Substitutions in a minibinder against Klebsiella lysozyme

The starting design is a 76-residue helical minibinder that lays its first two helices against a lysozyme from Klebsiella, with a little help from its fourth. Both the structures and the effects on binding described here are computed, based on how a model judges each interface, and none is measured.

Target: MTITTLSLAGLRFIQQTQGLALLPYQDQFGQWRVGYGHAIDEYEKVTPITAELAMMLLTVDLLQCQQILQRRLVVELTQPQCDALLALVFSLDGSAQPELEAILRSLNSHNITQALAIWRKIDRDNAFRLQECEWFSQTS

Starting design: DTSEGMKEYFKAIFYKFKGNNIDVDEIFKFLILFFEEKMSEEKLEKIKELLEAIDETKSEEEFNELVVEFLKAIND

The predicted pose of the binder on its target:
Amino acid sequence: MTITTLSLAGLRFIQQTQGLALLPYQDQFGQWRVGYGHAIDEYEKVTPITAELAMMLLTVDLLQCQQILQRRLVVELTQPQCDALLALVFSLDGSAQPELEAILRSLNSHNITQALAIWRKIDRDNAFRLQECEWFSQTS
Amino acid sequence: DTSEGMKEYFKAIFYKFKGNNIDVDEIFKFLILFFEEKMSEEKLEKIKELLEAIDETKSEEEFNELVVEFLKAIND
């Protein structure tokens, strides 16, 4: 039971949904972000960055998200399922944690239908949730 | 870009990698995804060697020098 490393297609999906910003911006909740949706820590500078730094920030963020999934999942998933879950954990950025826990519990019980039902109903950034669920549901 | 701010960001990134016991091979896999067609085989080998050296070093002085070399390599 291991989550696979993010695929190139999965990376492109996350980059496309997040977009690239080399200039810091505030999202609709007042959170400062830069790069591929990286949440700027209060101790980090709110300054323009390079594409290379944006890539490194996304790498750190995704590898941390991958560790979370590896600790929580006890079932084997397909590559698209792993990529979609990584996108979910990253885009949630700490929000909707009860829903995430319920999704992971459902997957661990082999109840994909319930997991997707919970996932689709997460209110925050719901358009992302629908795209992620479509990605998750791809065959092989 | 090799500004002092960028250097400090990269140092923080590598401290996070080491502190979380993230495997160098996983870091390198992600870098390959980002740079797949933009880097020569020679440059990718140099970057992998720098990642391994950064992971293995126990000297703060050597770590700082290696991070500078990594920043130069990735921006070259």

The binder covers a largely nonpolar face of the target helix running from E52 to Q67. From binder helix 1, M6, Y9, F10 and I13 gather around target L53, M56 and L57, and Y9 also hydrogen bonds to the backbone of target K45. From helix 2, F30, L33 and F34 cover a patch that includes target L6, L8, L11, T59 and L62. Each trial is compared with the reference, the best design up to that point, beginning with this one.

In trial 1, variant F10L is predicted to behave as an improved binder. The phenylalanine in helix 1 touches target L53 and M56, while the leucine keeps only L53. Elsewhere, binder I74 meets target E52 and binder N75 hydrogen bonds to target T50, although the hydrogen bonds to target Q66 and Q67 disappear. A smaller nonpolar side chain may let helix 4 settle closer. F10L enters the reference.

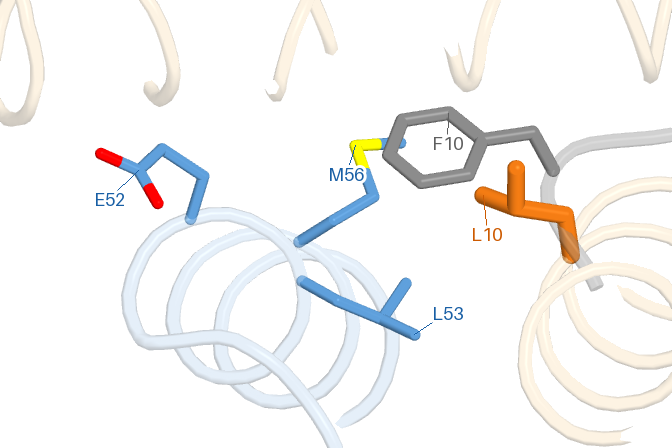
F10L beside target E52, L53 and M56, with the old side chain in gray, the new one in orange and target residues in blue. In every panel, a dashed line is a polar contact in that particular model; the text follows the consensus of the predictions, so the two can differ.

Trial 2 is F30Q, and predicted affinity worsens sharply. The ring in helix 2 lies among target L6, T59, L62 and L63, and with glutamine the model cannot place the binder reliably. A polar amide is probably a poor partner for these leucines. F30 stays.

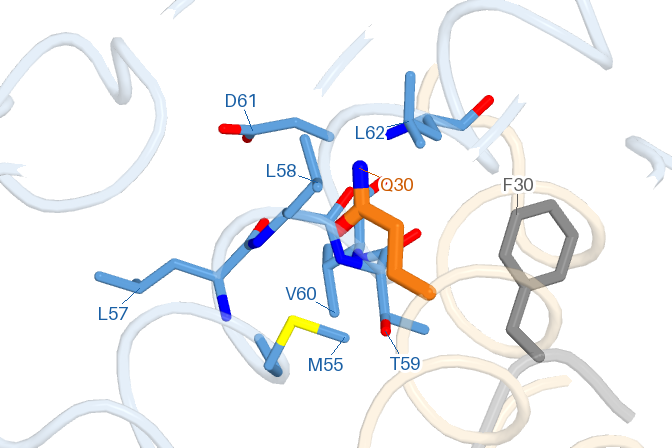
F30Q laid onto the earlier design's pose, near target T59 and L62.

In trial 3, the expected effect of K16V on affinity is strongly detrimental. In the reference, this helix 1 lysine forms a salt bridge with target D41, whereas the variant has no dependable binding arrangement. Valine lacks both the charge and the reach for that pairing and is less suited to a helix, and either could matter. K16 stays.

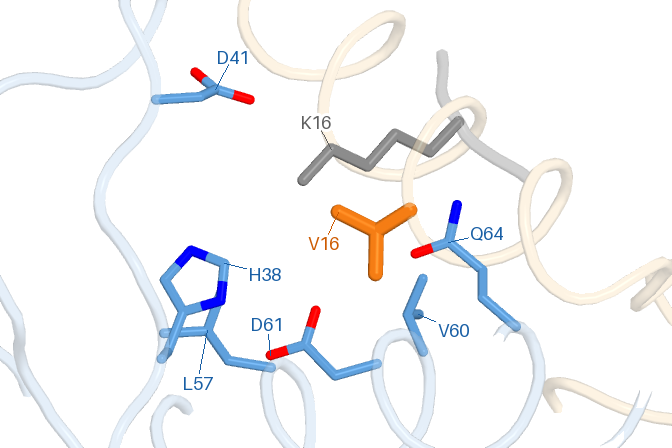
K16V laid onto the earlier design's pose, near target D41, V60 and D61.

The E26K variant of trial 4 is predicted to lose a great deal of affinity. The glutamate in helix 2 only grazes target L63 and Q66, yet reversing its charge leaves the binder's placement uncertain. Such faint contacts do not explain the loss, though a wider electrostatic effect is possible. The reference is unchanged.

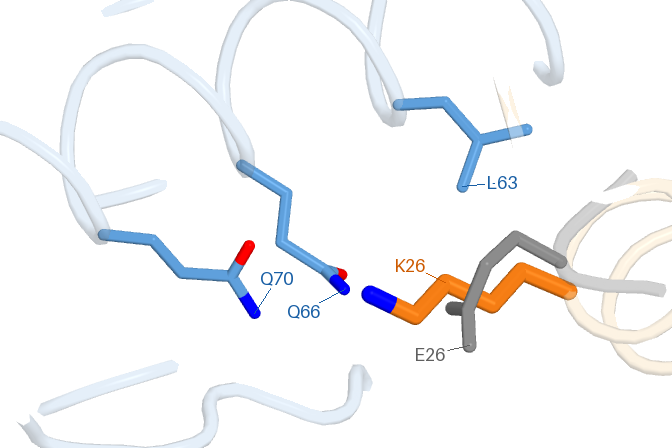
E26K beside target L63, Q66 and Q70.

In trial 5, variant F30L is modelled as a compromised binder. Leucine holds on to target T59 and L63 but misses L6 and L62, which the ring reaches. Staying nonpolar appears to preserve the docking, while the shorter side chain covers less of the patch. The substitution is dropped.

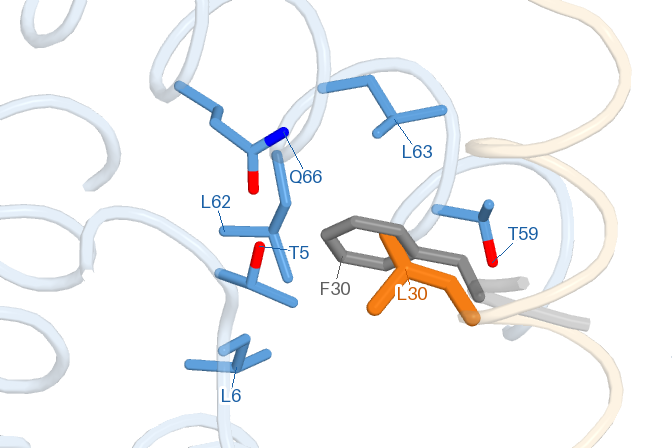
F30L among target L6, T59, L62 and L63.

Trial 6 is F30I, and computed affinity worsens. Like leucine, isoleucine retains target T59 and L63 and gives up L6 and L62. Moving the branch point does not recover the lost contacts, which suggests that the length and broad face of the ring are what count. F30 remains.

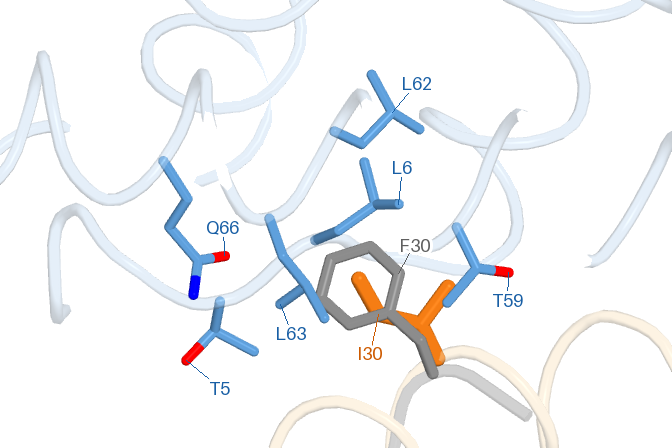
F30I among target L6, T59, L62 and L63.

In trial 7, the predicted effect of E8K is severely detrimental. This helix 1 glutamate just brushes target K45, and with lysine the model finds no convincing complex. Charges act beyond direct contact, so exchanging attraction to K45 for repulsion is a plausible cause. E8 is retained.

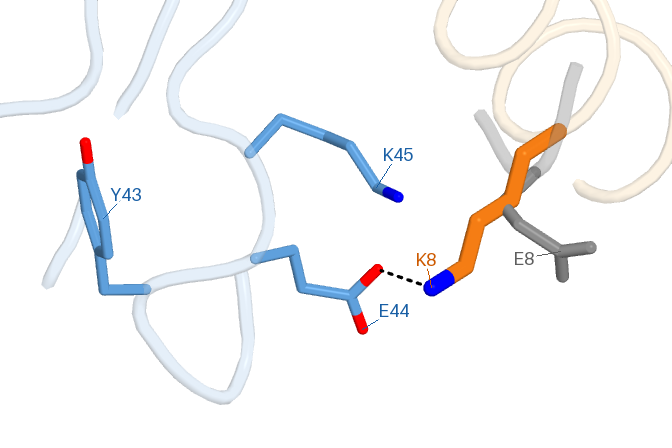
E8K beside target Y43, E44 and K45.

The I27F variant of trial 8 is predicted to gain affinity. The isoleucine in helix 2 reaches only target L63, while phenylalanine spreads across M56, T59, V60 and L63. The ring seems to fill nonpolar space left open along the target helix. Elsewhere, the backbone of binder N20 regains its hydrogen bond to target Q67 and binder E26 forms one with target T5, while binder N75 leaves target T50. The reference now carries F10L+I27F.

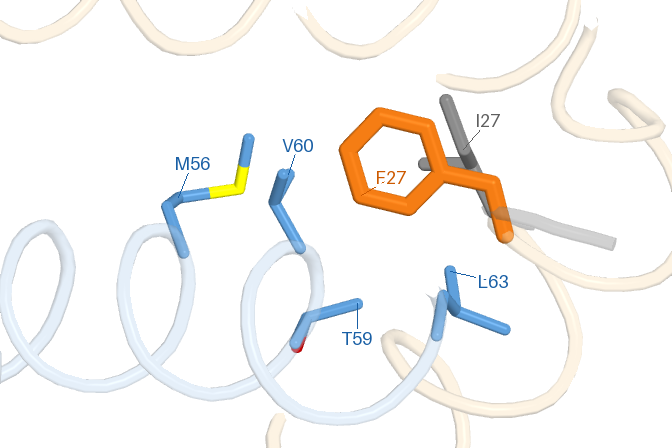
I27F against target M56, T59, V60 and L63.

In trial 9, variant L33M behaves as a better binder in the prediction. In the reference, this helix 2 leucine touches target L8, and methionine keeps that contact while extending to L6. A long, flexible, nonpolar side chain probably follows this leucine-rich surface more easily than a branched one. L33M is carried forward.

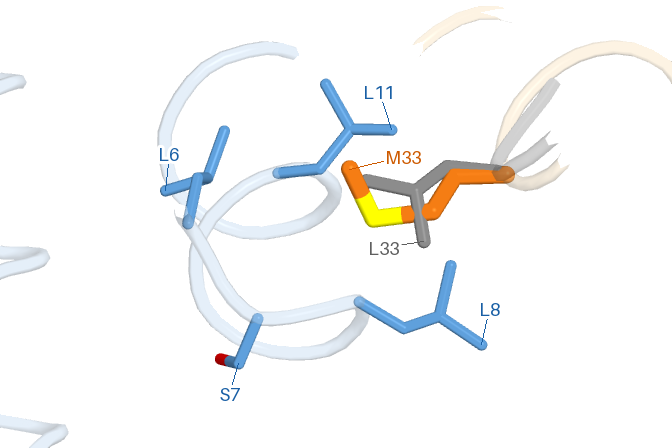
L33M beside target L6, L8 and L11.

Trial 10 is Y9Q, and predicted affinity is roughly maintained. The tyrosine in helix 1 touches target V34, E44, I49, L53 and L57 and hydrogen bonds to the backbone of K45. Glutamine keeps only I49. Other contacts shift too: binder K16 forms a salt bridge with target D61, binder L10 meets target M56, and binder I22 replaces I13 on target V60. These gains may offset the loss of the ring. With no clear advantage to the variant, Y9 stays.

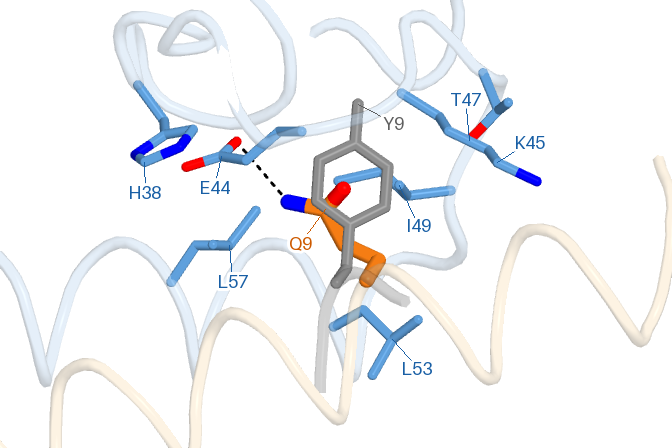
Y9Q near target E44, K45, I49, L53 and L57.

In trial 11, the computed effect of L31V on affinity is beneficial. The leucine in helix 2 rests against target M56 and T59, whereas valine only skims M56. Binder M6 gains target I49, binder M33 gains target L11, and binder N75 recovers its hydrogen bond to target T50. In exchange, binder F14, K16 and E26 lose contacts with target M56, V60 and Q66, respectively. The F27 ring lies a helical turn away on the same part of the target, so trimming position 31 may relieve crowding. L31V joins the reference.

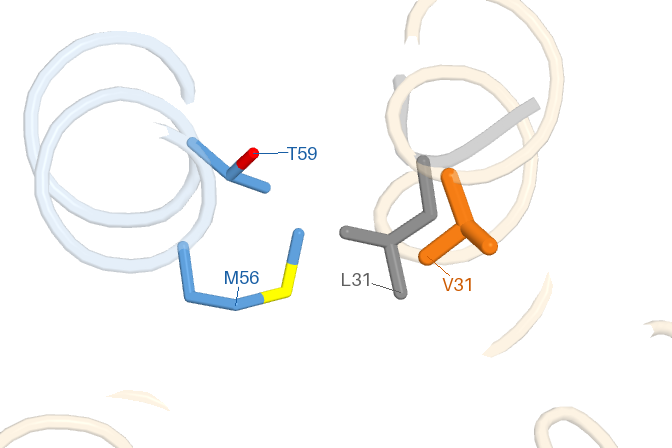
L31V beside target M56 and T59.

Trial 12 returns to F30Q on the updated reference, and the variant is predicted to lose much of its affinity. Once again, replacing the ring that spans target L6, T59, L62 and L63 leaves no trustworthy docking. The new neighbors at binder positions 27, 31 and 33 apparently cannot make up for a polar residue here. F30 is kept.

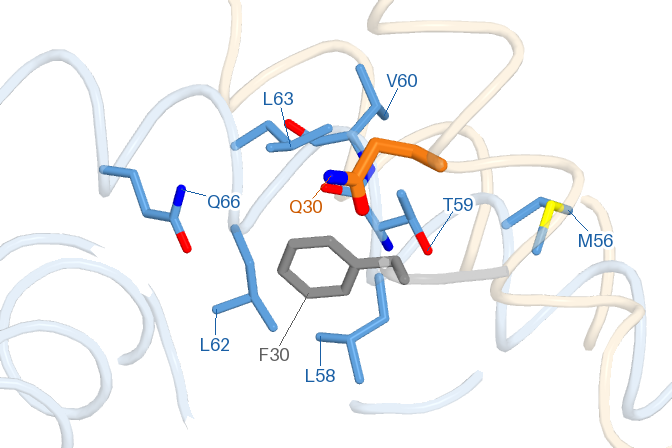
F30Q laid onto the earlier design's pose, near target T59, L62 and L63.

In trial 13, variant N20S is predicted to be a badly compromised binder. At the end of helix 1, asparagine hydrogen bonds through its backbone to target Q67. Serine preserves that bond and adds one to target Q64, and binder K16 and F27 both gain target V60. Farther away, binder M6 loses target I49 and binder N75 loses its bond to target T50. These changes do not readily account for so large a drop, but they show that an added hydrogen bond is no guarantee of improvement. N20 stays.

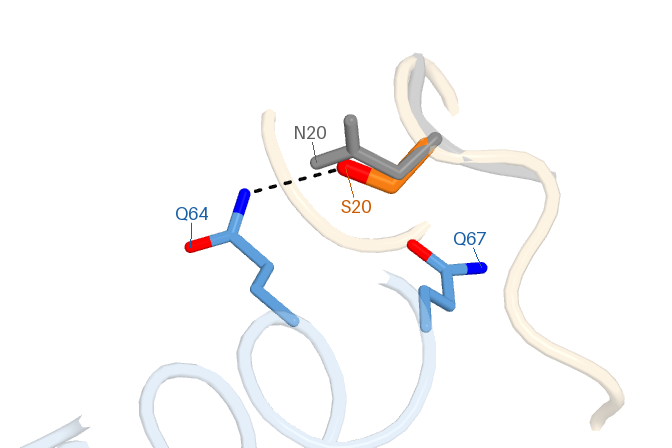
N20S beside target Q64 and Q67.

Trial 14 is I13L, and expected affinity holds about steady. Both side chains reach from helix 1 to target M56, L57 and V60, so this site seems to accept either shape of a medium-sized nonpolar residue. Binder K16 and F27 also pick up target V60, and binder E26 hydrogen bonds to target Q66, without evident benefit. The reference keeps I13.

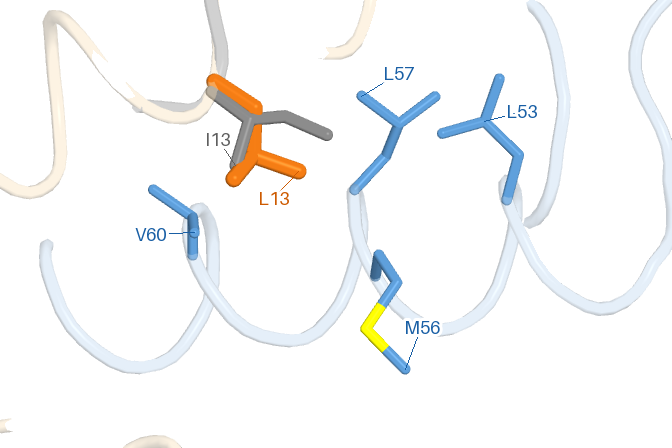
I13L against target M56, L57 and V60.

In trial 15, the predicted effect of M6E is detrimental. Methionine, early in helix 1, lies across target I49, T50 and L53. Glutamate retains only L53, and the hydrogen bond from binder N75 to target T50 is also lost. A carboxylate prefers water, which probably makes it a poor cover for this mostly nonpolar spot. M6 stays.

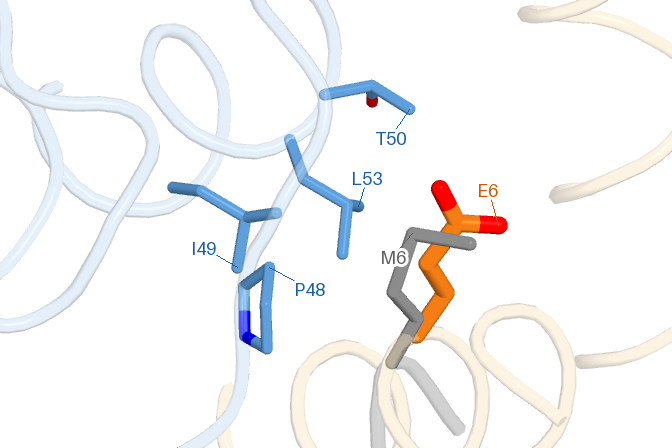
M6E beside target I49, T50 and L53.

The Y9V variant of trial 16 is predicted to lose affinity heavily. Tyrosine spans target V34, I40, E44, I49, L53 and L57 and bonds to the K45 backbone, but valine reaches only L57. Binder K16 gains target V60 and a salt bridge with D61, and binder E26 bonds to target Q66, yet these do not compensate. Glutamine also gives up most of the ring's contacts and is tolerated, on an earlier reference, so lost contacts alone are an incomplete explanation. Valine's shortness or its poorer fit in a helix may be the difference. Y9 remains.

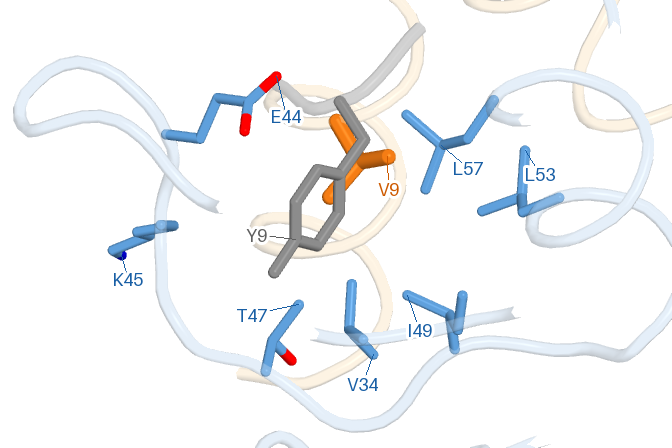
Y9V near target V34, K45, I49, L53 and L57.

The best design overall is the reference reached in trial 11, F10L+I27F+L31V+L33M. It is predicted to bind far better than the starting design, and its interface is modelled with confidence.

Final design: DTSEGMKEYLKAIFYKFKGNNIDVDEFFKFVIMFFEEKMSEEKLEKIKELLEAIDETKSEEEFNELVVEFLKAIND

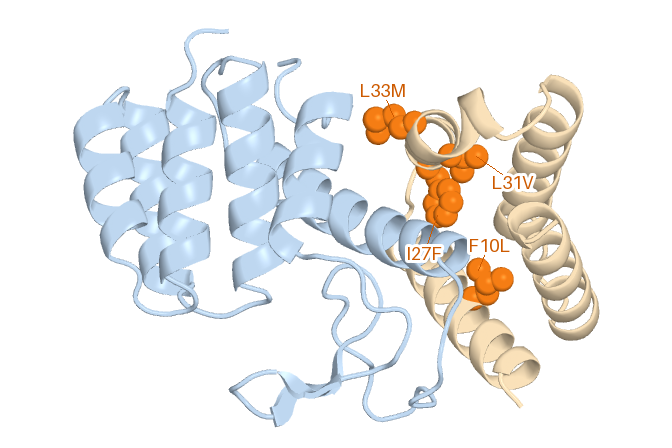
The whole final complex, with the target in pale blue, the binder in pale orange and the side chains that differ from the start as orange spheres.

For this target, the predictions favor a well-fitted nonpolar surface along the helix bearing L53, M56, T59, V60 and L63, extended onto L6, L8 and L11. On the binder, that means phenylalanine at 27 and 30 and flexible methionine at 6 and 33, with isoleucine or leucine at 13. Tyrosine at 9 links the target's helix to its K45 loop, though glutamine is tolerated. More bulk is not always preferred: leucine does better than phenylalanine at 10, and valine better than leucine at 31 with F27 in place. Binder F34, F35, F70, I74 and N75 also contribute contacts, but no trial tests them.

Around that core, the predictions favor keeping binder E8, K16, N20 and E26, even where their direct contacts look modest. They argue against a polar or smaller side chain at 30, glutamate at 6, valine at 9 or 16, serine at 20, and charge reversal at 8 or 26.